A tryptophan on a helix of the target, flanked by a histidine, marked one end of the site studied here. The target was a pectin acetylesterase from Ceratopteris richardii, and the binder a 68-residue miniprotein. All structures and outcomes below came from computation, and no affinity was measured.

Target sequence: MDDLLSLGLKHAKKALLSGCSAGALASMIHCDDFRKQLPDNAVVKCISDAGFFVDVRDVMNKATIQSFYRDVVSLHGMAPQLSASCTRGDKCIFPQYLVRGIKTPLFVLNAAYDTWQIQNILVPTTEQSHSWQFCINDPAECSKDQLGLLQGFRVNMLEALDAVEASEEGGLFINSCFIHCQSEFDMTWHRQRTPVINQRSVAEAVGDWFFKRRPAKYIDCPYPCNPSCFKIGVWSSPTSN

Starting binder: GIFLPDEDEPVVIVNIFFADPEARRRFRRGGFTVSLDPPSIIVDFFVDEDTDDDDFEALFRFVRELLE

This is the structural model for those sequences.
């Protein structure tokens, strides 16, 4: 405590809860309890990074994501919190339904083409070694029909975010990059070559929202439209030439 | 890591990670770090399949003390 006093941090009055992927689900689920347990006079807000898993069927019309979500919720003991805020049964685990019960200001950061969701939910493994083998690793290699399916996924993502977009205290940063978590790395969070929307980085948008500098609800145009996104392929191989 | 640029006001930032048991054991020492640029208190909280509501309540009580 004395070290905090010497650093001028004794009177921090603001707190932020965040997580990426499964940690983003935990951030959303515990967001209101985080607010409740902190002093009433504190500013408290939450972030979900790459946690907006969409309730969609894969390209073979199977509900793969629902089975996965059921397993994740069971593993982390989240079902009691979900039951208290939602009456849709197994669907309550999806962020689009969960978010409607969150009263604390929430910022949702997600790529419209979340690579984890594309690779683990949208495109079955069998298709990734056959018709999707090139597209799954590089959107420039996708056929017109494959791009159409990816654009449909983006549309479903944006529809799932309607409650966050409509909220007055919420924030959004939905870029058209092919990436998963963005908060864990400086290259995607804030730096000279980080992806932007309207010349704002993720960190700048989150800061604008958190400190109430300006509204921060950014939704990118559809791929390909954002040259600031990192190129897949060149990045994905540590042994890449 | 998360940081909020262009502001001198201190913020407590709590990050939730799903991590292996070794990372969770390191956190149990009440781990936080202090950043000066920008000023923030960073609390990294590591969870696994055994983490429950009591663990989150303990975390949030710790954060409450940092704000008081």
């Amino acid at each position: 405590m004395d070290d905090l006093l010497s650093l001028g941090l004794k009177h921090a009055k603001k707190a932020l809860l965040s997580g990426c992927s499964a940690g983003a689900l935990a951030s959303m689920i515990h967001c209101d309890d985080f607010r409740k347990q902190l002093p009433d006079n504190a500013v408290v807000k939450c972030i979900s990074d790459a946690g907006f898993f969409v309730d969609v069927r894969d390209v073979m019309n199977k509900a793969t994501i629902q089975s996965f979500y059921r397993d994740v919720v069971s593993l982390h003991g989240m079902a009691p919190q979900l039951s208290a805020s939602c009456t849709r049964g197994d669907k309550c685990i999806f962020p689009q339904y969960l978010v409607r019960g969150i009263k604390t200001p929430l910022f949702v950061l997600n790529a419209a083409y979340d690579t984890w969701q594309i690779q683990n939910i949208l495109v079955p493994t069998t298709e990734q070694s056959h018709s999707w083998q090139f597209c799954i690793n590089d959107p420039a290699e996708c056929s017109k029909d494959q791009l159409g399916l990816l654009q449909g996924f983006r549309v479903n993502m944006l529809e799932a975010l309607d409650a966050v977009e409509a909220s007055e205290e919420g924030g959004l940063f939905i870029n058209s990059c092919f990436i998963h978590c963005q908060s864990e790395f400086d290259m995607t969070w804030h730096r000279q070559r980080t992806p932007v929307i309207n010349q704002r980085s993720v960190a700048e948008a989150v800061g604008d929202w958190f400190f109430k500098r300006r509204p921060a609800k950014y939704i990118d145009c559809p791929y390909p439209c954002n040259p600031s996104c990192f190129k897949i392929g060149v990045w994905s191989s540590p042994t890449s030439n | 890591g998360i940081f909020l640029p262009d502001e001198d006001e201190p913020v407590v930032i709590v990050n939730i990670f799903f991590a292996d048991p070794e990372a969770r054991r390191r956190f149990r020492r009440g781990g936080f770090t202090v950043s000066l640029d920008p000023p923030s208190i960073i609390v990294d909280f590591f969870v696994d399949e055994d983490t429950d509501d009591d663990d989150f309540e303990a975390l949030f009580r710790f954060v409450r003390e940092l704000l008081e």

The binder's N-terminal loop lay against that tryptophan, target W189. Its first strand paired with the target strand running from K14 to S18, and its second helix covered target H30 to P39. Each round made changes to the parent sequence, meaning the best design so far. Below, residues belong to the binder unless assigned to the target.

The first round combined I2E, P39D and E57G. I2 had packed on target S183 and W189, while P39 and E57 only grazed the target. Scored against the target, this variant showed essentially no change in predicted affinity. The pose shifted, E2 formed a backbone hydrogen bond with target R213, and F3 moved onto target V206, G207 and F210, perhaps offsetting the lost packing.

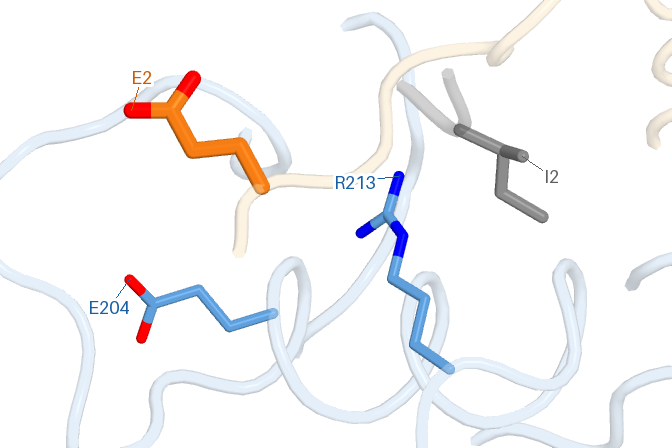
I2E near target E204 and R213, with the old binder laid onto the new pose, the old side chain gray, the new one orange and target residues blue. Each close-up shows one of several predicted models, with close polar atoms joined by dashes; the text goes by what most predictions agree on, which may be fewer bonds.

Next came F3L, L4N and I16A. F3 had rested on target W189 and H190, L4 on target L16, V206, F210 and F211, and I16 on target L17, G23, A26 and S27. Modelled engagement of the target persisted about unchanged. N4 made only glancing contact, but L3 took over target L16 and F210, a plausible compensation. A16 kept the backbone hydrogen bond to target S18.

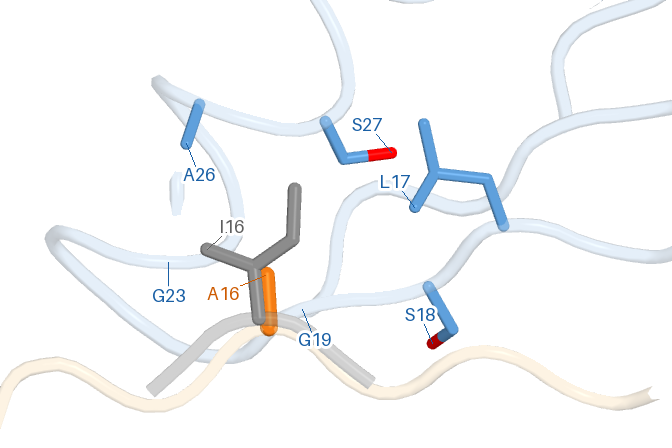
I16A with target L17, S18, G19, G23, A26 and S27.

P5E, V11M and V63F followed. P5 had packed on target H190, A203 and E204, V11 on target K14, A15, F210 and F211, and V63 on target L38. Carrying these changes, the binder was predicted to be far weaker than the parent sequence. E5 gained a salt bridge to target R191 but gave up proline's packing, M11 lost target A15 and F211, and F63 hardly reached target L38. The larger side chains may have fitted poorly, though none was tested alone.

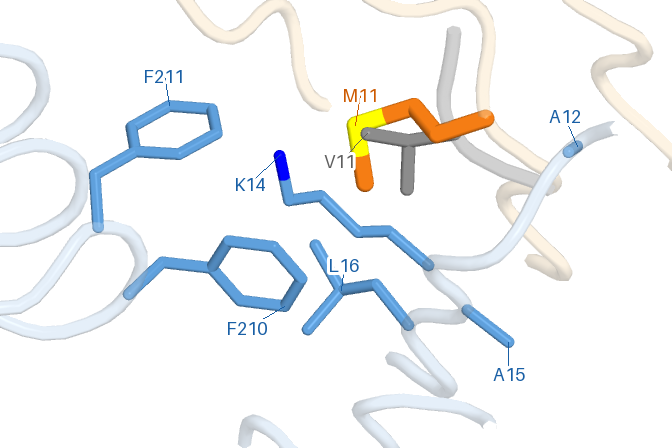
V11M with target A12, K14, A15, L16, F210 and F211.

Consider I2S with E57T, which replaced the isoleucine on target S183 and W189 and a glutamate skimming target D33 and Q37. Predicted affinity was lowered. Neither new residue held a steady contact, the pose shifted, and F3 left target W189 and H190. Unlike glutamate earlier, serine found no substitute partner, which may explain the difference.

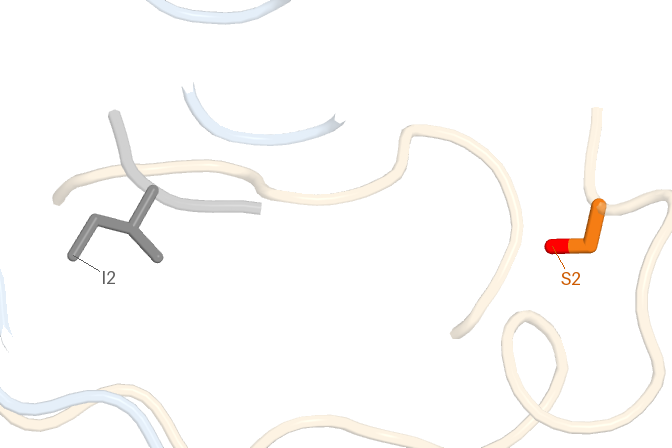
I2S, with the old binder laid onto the new pose and no target residue near enough to draw.

The next round paired F3Y, at the ring lying on target W189 and H190, with L36Q, at a leucine packed on target L7. This sequence was predicted to bind more tightly and became the parent sequence. Y3 kept the packing and the backbone hydrogen bond to target W189, while Q36 only brushed target L7. Tyrosine's hydroxyl might suit this partly polar patch, but the contacts did not explain the gain.

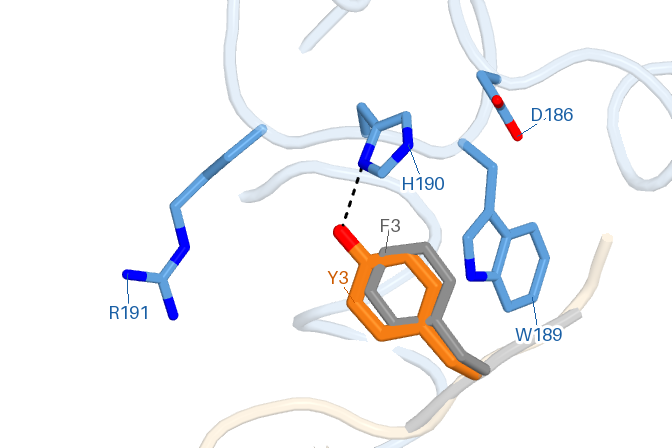
F3Y with target D186, W189, H190 and R191.

L4M, V12P and F17L were then tried together. L4 had filled the hydrophobic patch around target F210, V12 had hydrogen-bonded to the backbone of target K14 and L16, and F17 had touched target E184. The thing to know about this trio was that it greatly weakened the predicted interaction. No reliable pose emerged. Proline is the likeliest cause, because it lacks the backbone NH needed for strand pairing.

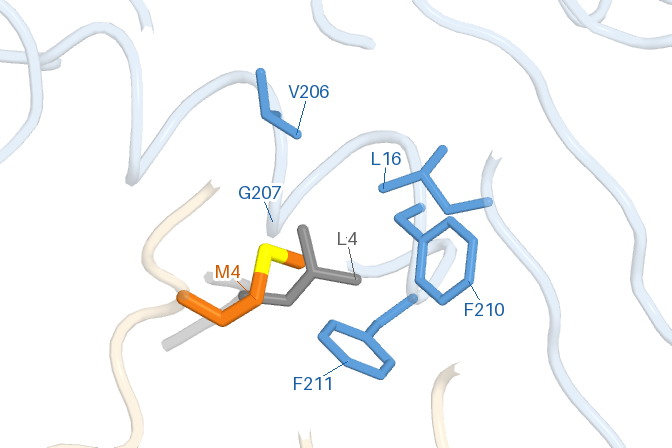
L4M with target L16, V206, G207, F210 and F211.

I13L and I16L altered a residue grazing target L16 and another packed on target L17, G23, A26 and S27. The variant scored with little change in predicted affinity. L13 settled on target L16, while L16 lost target G23 but kept its backbone bond. Since alanine had also been tolerated, that bond may matter more than side-chain shape at position 16.

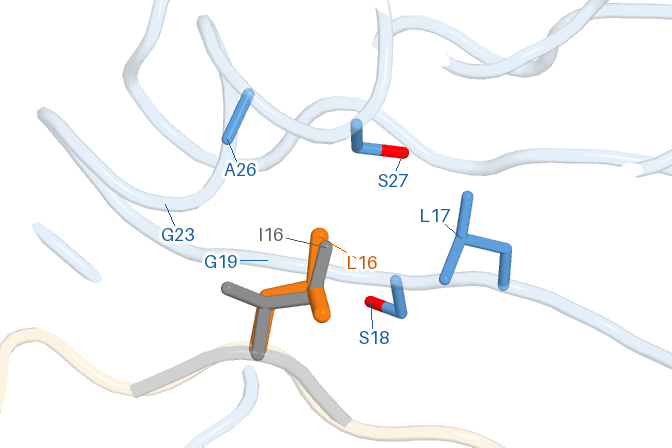
I16L with target L17, S18, G19, G23, A26 and S27.

I2Q returned to the isoleucine on target S183 and W189, alongside L66M, at a leucine just reaching target L4 and K10. Computed engagement of the target waned. M66 packed on target L4, but Q2 found no lasting partner, Y3 lost its backbone bond to target W189, and the binder's L4 left target L16 and V206. As with serine, an unanchored position 2 seemed to loosen the loop.

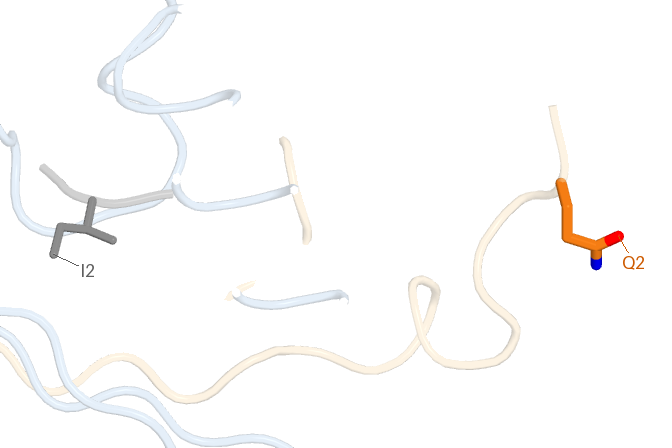
I2Q, with the old binder laid onto the new pose and no target residue near enough to draw.

V12L and F56Q changed the strand-pairing valine on target A15 and a ring stacked against target H30. With both, the binder was expected to be much weaker than the parent sequence. L12 kept valine's contacts and Q56 hydrogen-bonded to target H30 and D33, yet F60 lost target L17 and H30. The new polar bonds probably could not replace aromatic packing, although leucine's lower preference for strands may have contributed.

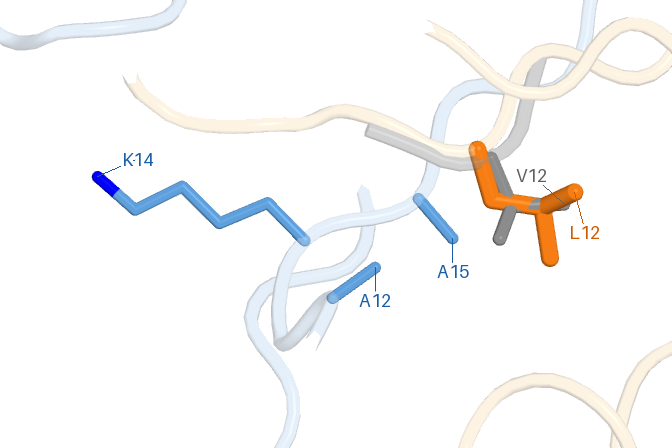
V12L with target A12, K14 and A15.

Take V14W with I41L. V14 had paired with the backbone of target L16 and S18 and packed on target L17 and F34, while I41 had covered target L4 and L9. Predicted affinity fell sharply. W14 retained those partners, but L41 lost target L4, and the N-terminal loop lost target H190, L16 and V206. Tryptophan may have been too bulky for valine's space, displacing the binder.

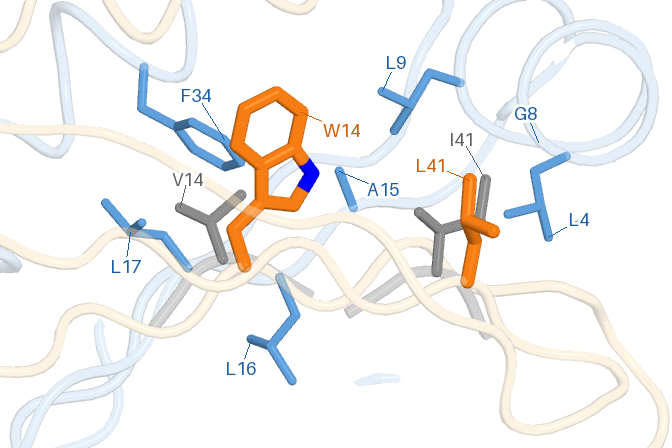
V14W and I41L with target L4, G8, L9, A15, L16, L17 and F34.

Y3R and E9W replaced the ring on target W189 and H190 and a glutamate salt-bridged to target K14. The resulting sequence bound with similar tightness in the model. R3 kept only the backbone bond, and W9 packed on target K14 without the charge pairing. New contacts from G1 to target S183 and from I2 to target L16 and S18 may have balanced the losses.

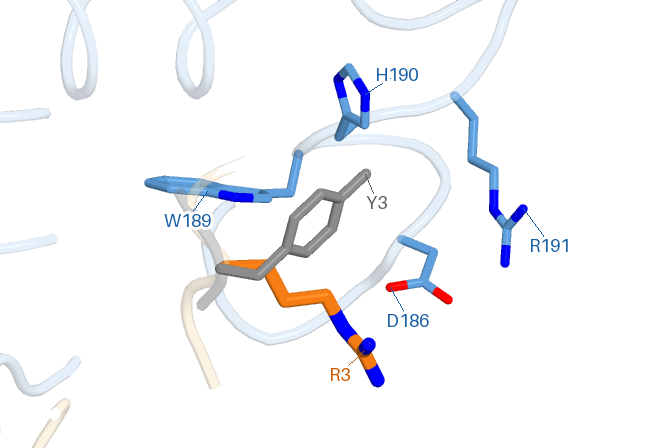
Y3R with target D186, W189, H190 and R191.

F17K removed a ring lying on target E184, and D52Q an aspartate with no regular target contact. Together they left the predicted interaction largely alone. Despite its opposite charge, K17 scarcely met target E184, and Q52 found no partner, suggesting that both positions were peripheral.

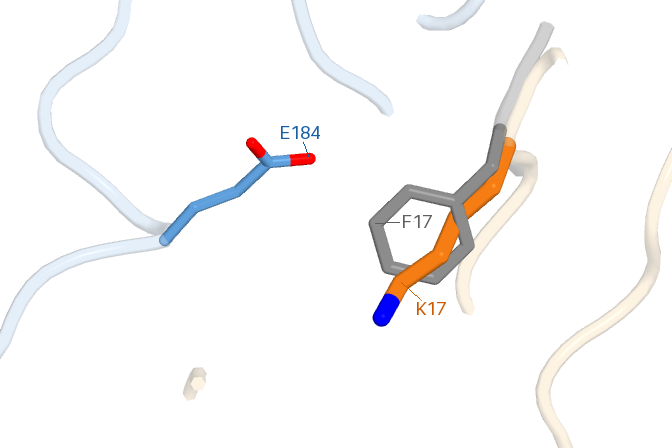
F17K with target E184.

Q36R and V63I changed the glutamine brushing target L7 and the valine on target L38. Scoring indicated about the same predicted affinity. R36 packed on target L7 and I63 stayed on target L38, while F60 lost target L17. Isoleucine, branched like valine, seemingly fitted where phenylalanine had not.

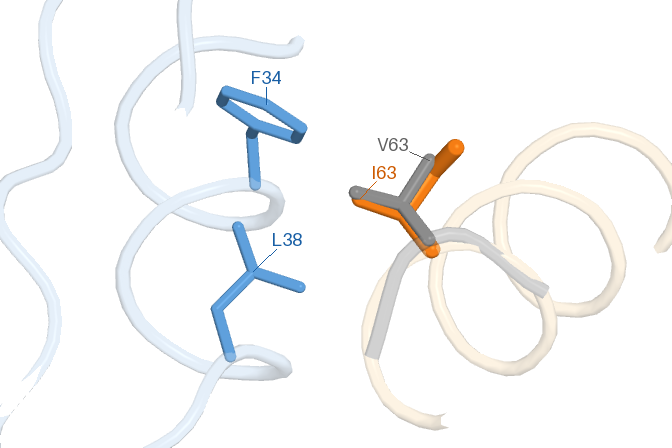
V63I with target F34 and L38.

E7T, F18K and V47I came next. E7 had packed on target F211 and salt-bridged target R213, F18 had lain on target A22 and G23, and V47 had made no steady contact. Predicted engagement intensified, and this variant became the parent sequence. T7 kept target F211 without the salt bridge, K18 held no contact, and I47 edged toward target A22, G23 and A26. Elsewhere, I2 gained target L16 and S18, and E9 gained target F211. The loop may have settled better, but no single change could be credited.

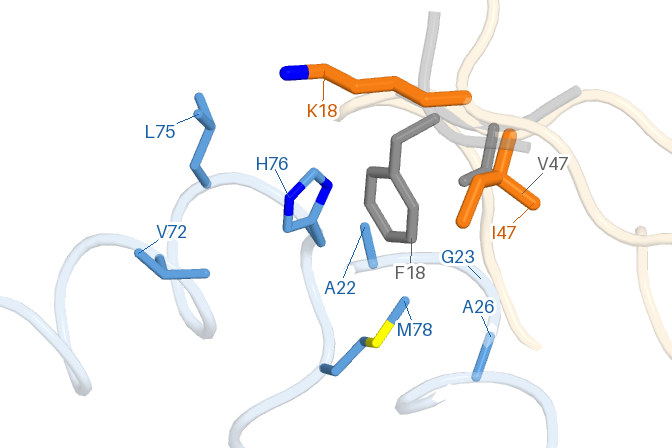
F18K and V47I with target A22, G23, A26, V72, L75, H76 and M78.

Q36V, D48E and E57Q altered a glutamine now packed on target L4 and L9 and two acids grazing target H76 and Q37, respectively. This binder was predicted to be little different from the parent sequence. V36 kept target L9, E48 skimmed target L75, and Q57 hydrogen-bonded to target D33 and Q37. However, D53 lost its hydrogen bond to target Q81, so gains and losses may have cancelled.

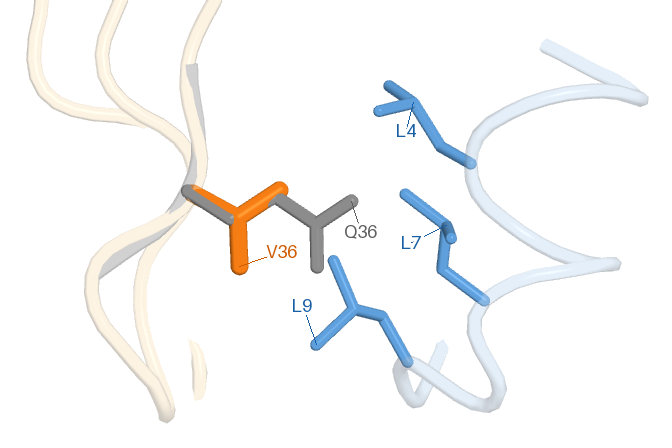
Q36V with target L4, L7 and L9.

The best design overall carried F3Y, E7T, F18K, L36Q and V47I. It had a confidently modelled interface and was predicted to bind far better than the starting binder.

Final binder: GIYLPDTDEPVVIVNIFKADPEARRRFRRGGFTVSQDPPSIIVDFFIDEDTDDDDFEALFRFVRELLE

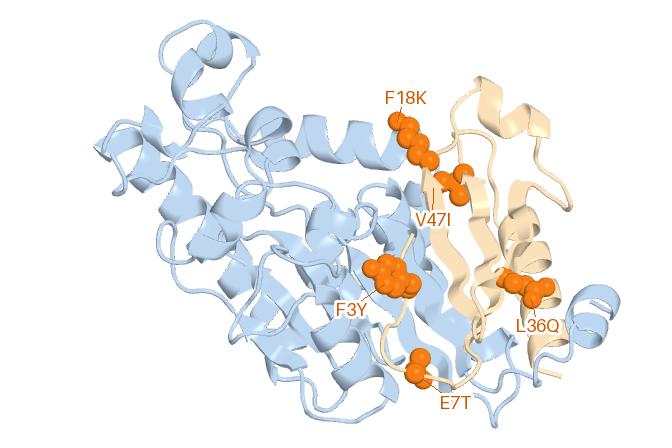
The final complex, with the target pale blue, the binder pale orange and side chains that differ from the start as orange spheres.

For this target, the predictions favored an unbroken strand pairing through positions 12, 14 and 16, with valine at 11, 12 and 14 and more freedom at 16. They favored an anchored N-terminal loop, with isoleucine at 2, an aromatic residue at 3 against target W189 and H190, and a hydrophobic side chain on target F210. On the helix, they favored F56 and F60 around target H30 and valine or isoleucine at 63. Positions 17, 36, 48 and 52 accepted substitutions, and the salt bridges at 7 and 9 appeared dispensable. Because changes always came in groups, the cautions are inferences: avoid proline or extra bulk in the paired strand, serine or glutamine at 2, and trading the packing at 5 or 56 for polar bonds.